# Substitutions in a minibinder against a Mesorhizobium GGDEF domain

The surface covered by the binder centres on one helix of the target, a GGDEF domain-containing protein from an unclassified Mesorhizobium. This helix exposes a mixture of hydrophobic, polar and charged side chains, and nearby loops and strands complete the site. The binder is a 64-residue miniprotein that lays two helices against it. All structures and binding effects described here are computed, not measured.

Target sequence: MTDDRVSLSTPSYDSPHSIRHSKFKAKRGLTGLGNRRYFDEYLAAEWKRAVRTQSPLSLLMIDADHFKRYNETHGHMAGDEVLKQVAGVIQSTCNRSTDLAARYGGEEFVVVMVDASLAQSGTVAERLVQSVRELSIPHGSERVTISVGVATTVPNETHTPHDLINAADLALFRAKSEGRDRVVYQE

Starting binder: SRREAILRLFDAYLAHARREHDAFIDALEAQGITGEEGRRILGAYIDAVAKENKAVLEFLRSQM

Each step makes substitutions in the template, the best design so far, and is judged against it.

## 1. I25M

Ile25, in the binder's first helix, rests against target Phe173 and Lys176. With methionine here, predicted binding is improved, and I25M enters the template. Met25 keeps both contacts and also reaches target Ser177, suggesting that a longer, flexible chain fits this patch better.

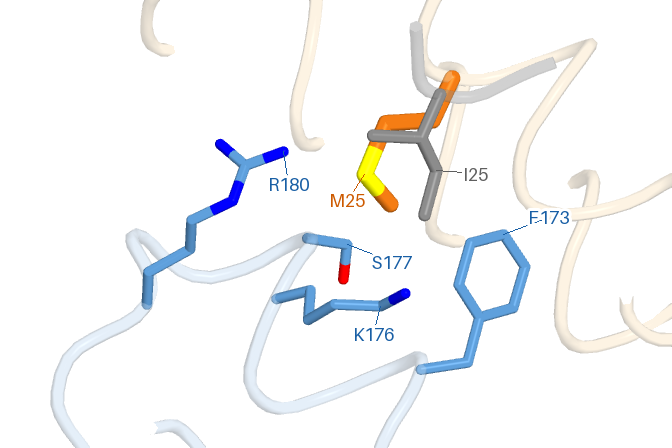
I25M beside target Phe173, Lys176, Ser177 and Arg180, with the old side chain gray, the new one orange and target residues blue. Throughout, dashed lines are the polar contacts of just the one model drawn; some don't hold up in repeat predictions, and the text doesn't count them.

## 2. E29Q and V49T

In the current template, binder Glu29 forms a salt bridge with target Arg69, while Val49, in the second helix, grazes target Leu170. Predicted binding is greatly reduced, and the template stands. The variant cannot be placed reliably, so its contacts are unknown. Neutralizing the glutamate or making position 49 more polar could each be responsible.

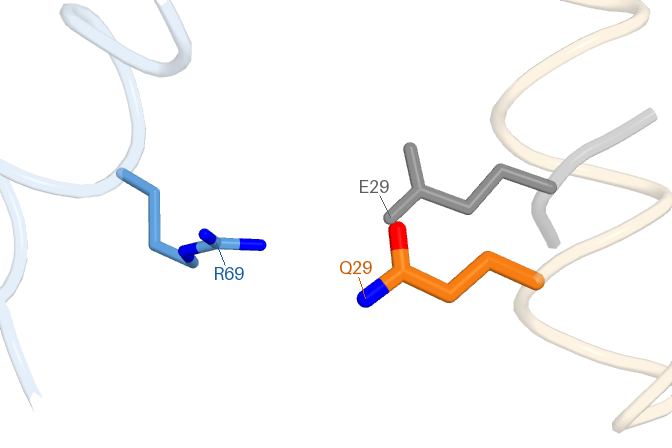
E29Q with target Arg69.

## 3. F10M and H21R

On the binder's first helix, Phe10 lies against target His162, and His21 against target Phe173. The pair improves predicted binding and is carried forward. Both new residues keep those partners, and Arg21 adds a salt bridge to target Asp169, although it approaches the positive charge of target Lys176. The bridge is a plausible source of the gain, but neither substitution is tested alone.

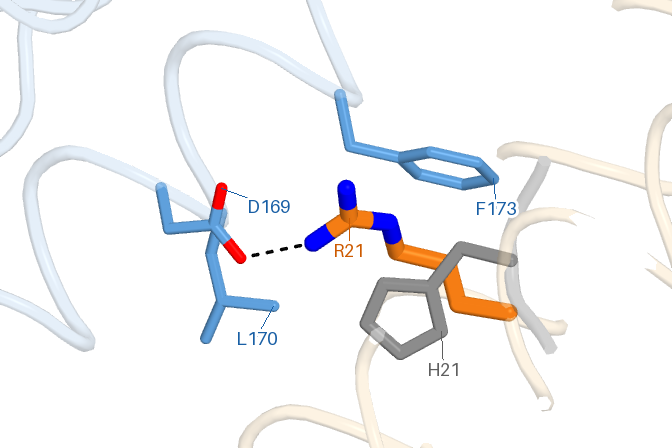
H21R with target Asp169, Leu170 and Phe173.

## 4. I46Y

Ile46, in the binder's second helix, covers target Leu170, Phe173 and Arg174. Predicted binding is essentially unchanged by tyrosine, and the template keeps isoleucine. Tyr46 meets the same residues, so its extra bulk seems to offer little.

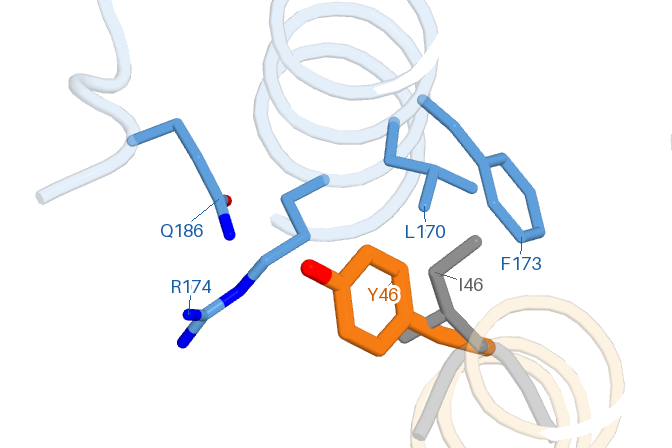
I46Y with target Leu170, Phe173 and Arg174.

## 5. A50S, L57W and R61V

Along the binder's second helix, Ala50 brushes target Leu170, and Leu57 contacts target His162 and Asn166. Binder Arg61 hydrogen-bonds to the target's Thr158 backbone, rests on its His159 and pairs with its Asp163. Predicted binding is reduced, and none of the substitutions is kept.

Ser50 makes no stable contact, while Trp57 retains the leucine's partners and adds a hydrogen bond to target Asp163. Val61 only skims that aspartate. Losing the arginine's polar interactions may outweigh anything tryptophan adds, though the effects cannot be separated.

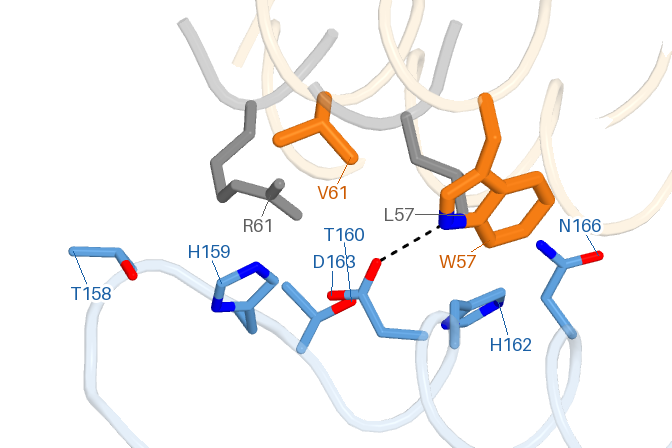
L57W and R61V with target Thr158, His159, His162, Asp163 and Asn166.

## 6. A27S, R39K and K54A

Binder Arg39, in the second helix, leans on target Glu178, whereas binder Ala27 and Lys54 have no lasting contact with the target. Predicted binding is improved, and all three substitutions join the template. Lys39 still meets target Glu178, and Ser27 and Ala54 remain off the interface. The contacts do not explain the gain.

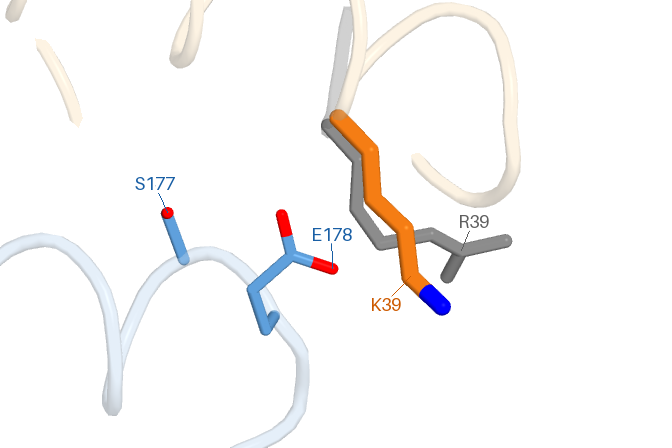
R39K with target Ser177 and Glu178.

## 7. L14I, R18A and D47L

Binder Leu14 touches target His162 and Asn166. Binder Arg18 lies against target Tyr104 and forms salt bridges with target Glu108 and Asp169, while binder Asp47 pairs with target Arg174. Together the substitutions reduce predicted binding and are discarded. Of these target partners, Ile14 keeps only His162, Ala18 scarcely reaches Asp169, and Leu47 holds none. The lost charge pairs are a likely cause.

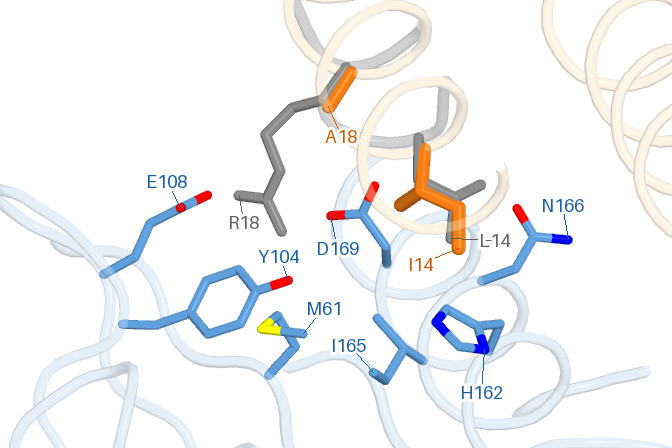
L14I and R18A with target Tyr104, Glu108, His162, Asn166 and Asp169.

## 8. D11M

Asp11, in the binder's first helix, both touches and hydrogen-bonds to target His162. Methionine leaves predicted binding about the same and is not adopted. Met11 keeps the contact without the hydrogen bond, which suggests that the bond is dispensable or that nonpolar packing compensates for it.

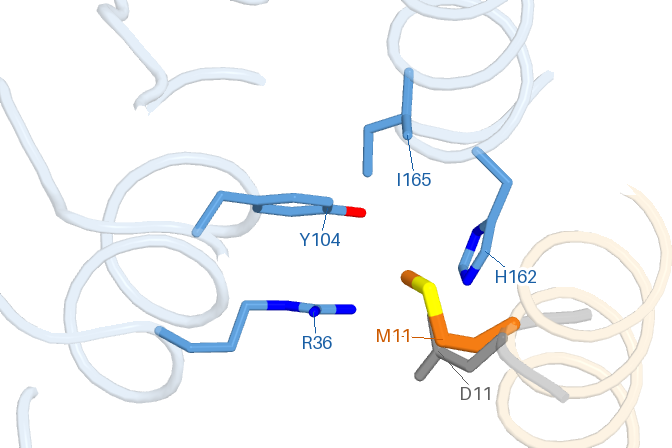
D11M with target Arg36, Tyr104, His162 and Ile165.

## 9. R18N, R21Y and L42F

Binder Arg18 engages target Tyr104, Glu108 and Asp169. Binder Arg21 shares that aspartate and lies across target Leu170 and Phe173, and binder Leu42 meets target Ser177. Predicted binding is sharply reduced, so the template is retained.

The binder shifts on the target. Asn18 makes only glancing contacts, Tyr21 rests on target Lys176 and hydrogen-bonds to its backbone, and Phe42 has no stable partner. Binder Met25 and Tyr45 also leave target Phe173. The two arginines may help hold the binder in register, although L42F could contribute to the loss.

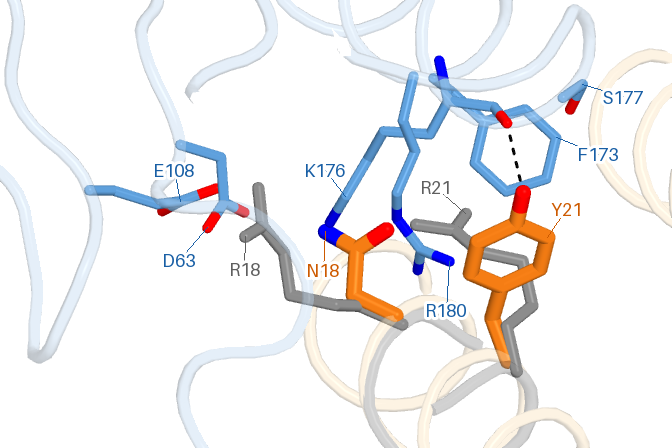
R21Y and R18N with target Glu108, Phe173 and Lys176, the old binder overlaid on the new pose.

## 10. R18Q, E29D and L57F

In the template, Arg18 bridges target Glu108 and Asp169, Glu29 pairs with target Arg180, and Leu57 sits against target His162 and Asn166. The result is reduced predicted binding, and the set is dropped. Gln18 hydrogen-bonds to target Tyr104 and touches target Asp169 but cannot form salt bridges. The shorter Asp29 loses its partner, while Phe57 adds contact with target Asp163. Added packing apparently fails to make up for the missing charge pairs.

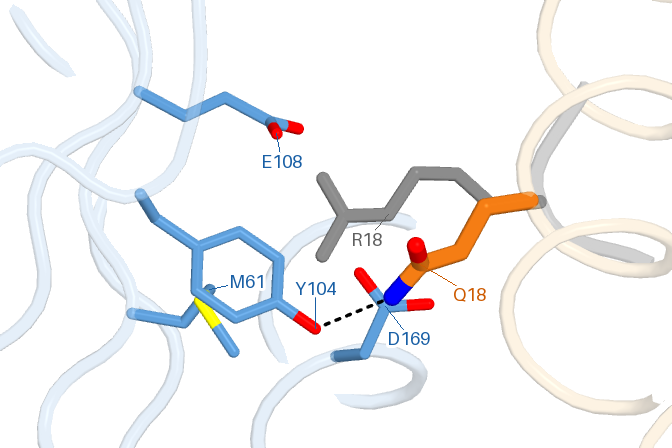
R18Q with target Tyr104, Glu108 and Asp169.

## 11. M10Y

Binder Met10 rests on target His162. With tyrosine, predicted binding is reduced, and methionine stays. Tyr10 touches target Thr160 as well as His162, but the backbone hydrogen bond between binder Leu7 and that histidine disappears. This bond is also absent with the original Phe10, so an aromatic ring here may hinder the close approach it requires.

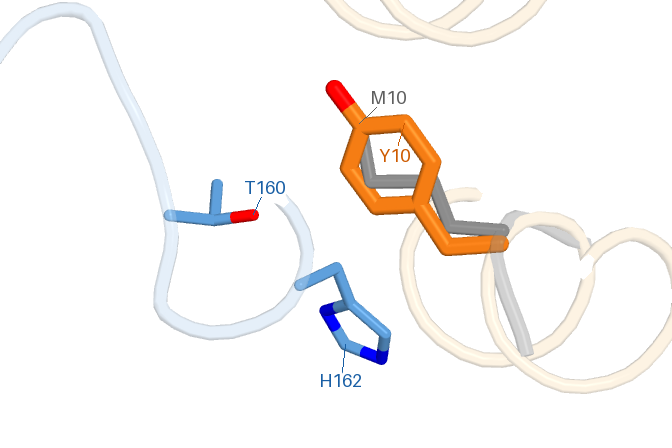
M10Y with target Thr160 and His162.

## 12. A5R and I46A

Binder Ala5 makes no stable target contact, and binder Ile46 spans target Leu170, Phe173 and Arg174. Predicted binding is roughly unchanged, and the template stays as it is. Arg5 finds no partner, and Ala46 loses only target Leu170. Taken with the tyrosine result, this suggests that position 46 tolerates a wide range of sizes.

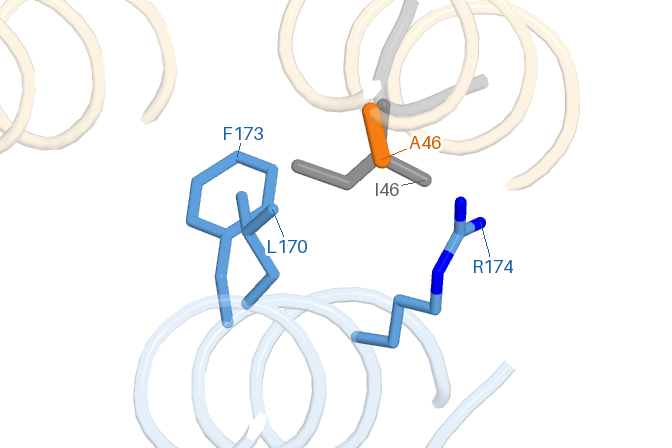
I46A with target Leu170, Phe173 and Arg174.

## 13. M25Y

Binder Met25 lies over target Phe173, Lys176 and Ser177. Tyrosine reduces predicted binding and is not retained. Tyr25 keeps only Phe173 of these and hydrogen-bonds to target Arg180. Meanwhile, the salt bridges from binder Asp22 to target Lys176 and from binder Glu29 to target Arg180 are lost. The rigid ring probably disturbs neighbouring pairs that methionine accommodates.

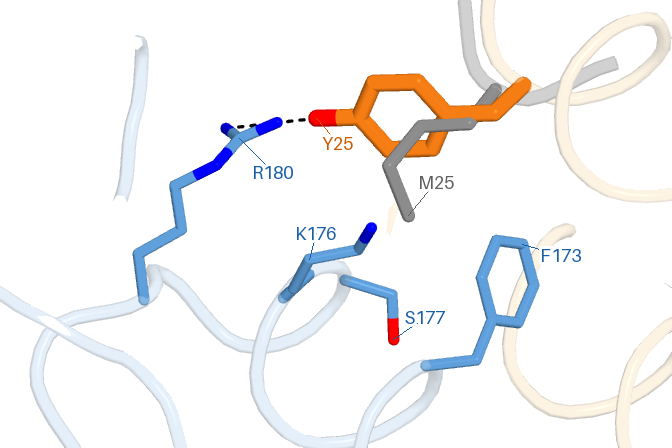
M25Y with target Phe173, Lys176, Ser177 and Arg180.

## 14. L14F and L42I

Binder Leu14 contacts target His162 and Asn166, and binder Leu42 contacts target Ser177. A large reduction in predicted binding follows, and both leucines stay. Ile42 keeps its partner, but Phe14 leaves target His162 and lies against target Ile165, Asn166 and Asp169. The binder also loses the Leu7 hydrogen bond, the contact of Arg18 with target Tyr104, and the Asp22 salt bridge. Crowding by the ring is a reasonable explanation, though L42I cannot be excluded.

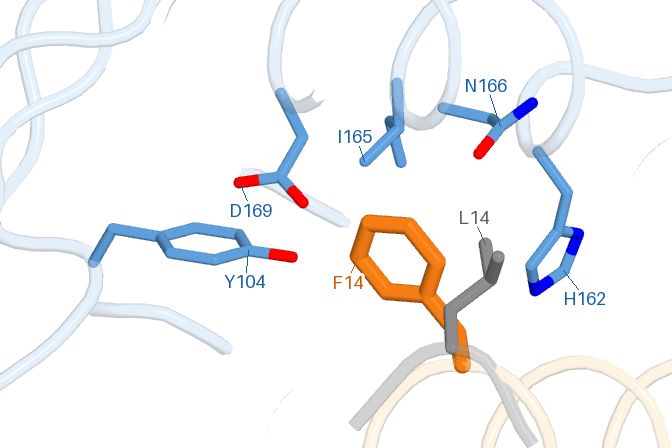
L14F with target Tyr104, His162, Ile165, Asn166 and Asp169.

## 15. R18I and L57K

Binder Arg18 pairs with target Glu108 and Asp169, while binder Leu57 adjoins target His162 and Asn166. Predicted binding is greatly reduced, and neither substitution is carried forward. No dependable model of the complex emerges. Removing a paired charge and introducing another at a packing position could both be costly.

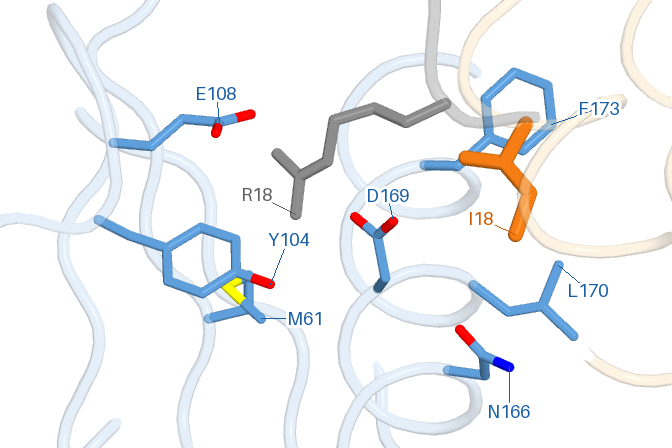
R18I with target Tyr104, Glu108 and Asp169.

## 16. R18N

Binder Arg18 runs past target Tyr104 to the carboxylates of target Glu108 and Asp169. With asparagine, predicted binding is reduced, and arginine stays. Short, neutral Asn18 only grazes target Asp169. This isolated substitution suggests that the position needs reach and positive charge, consistent with every other variant that replaces Arg18. The larger loss in step 9 presumably involves its additional substitutions.

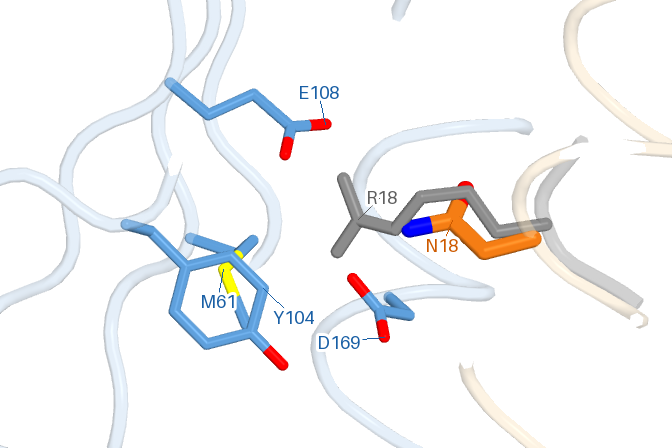
R18N with target Met61, Tyr104, Glu108 and Asp169.

## The resulting design and the target's preferences

The best design comes from step 6 and carries F10M, H21R, I25M, A27S, R39K and K54A. Its predicted binding is greatly improved over the start, and its interface is modelled with confidence.

Final binder: SRREAILRLMDAYLAHARRERDAFMDSLEAQGITGEEGKRILGAYIDAVAKENAAVLEFLRSQM

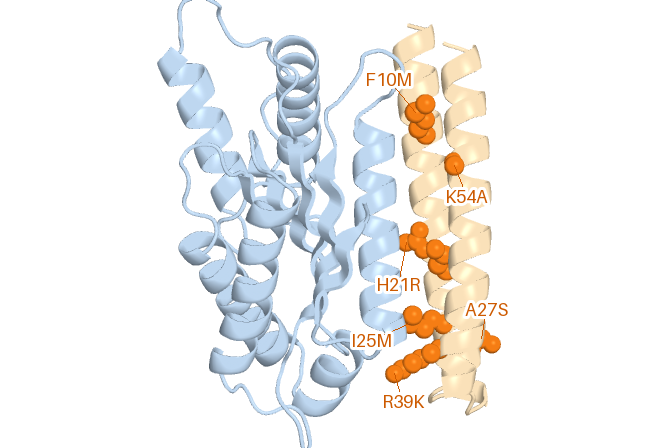
The final complex, with the target pale blue, the binder pale orange and side chains that differ from the start as orange spheres.

The predictions favor long, positive side chains facing target Glu108 and Asp169. The evidence is clearest for binder Arg18, while support for Arg21 comes only from combined substitutions. The same caution applies to the outlying salt bridges of binder Glu29, Asp47 and Arg61, which appear worth preserving.

For packing, the predictions favor flexible or aliphatic binder residues: Met25 over target Phe173, Lys176 and Ser177, and Met10 beside target His162, probably supported by Leu14 and Leu57. Binder positions 11 and 46 tolerate the alternatives tried. The changes to avoid, on these predictions, are shortening or neutralizing the residues that form salt bridges and placing bulky aromatic rings at positions 10, 25 and probably 14.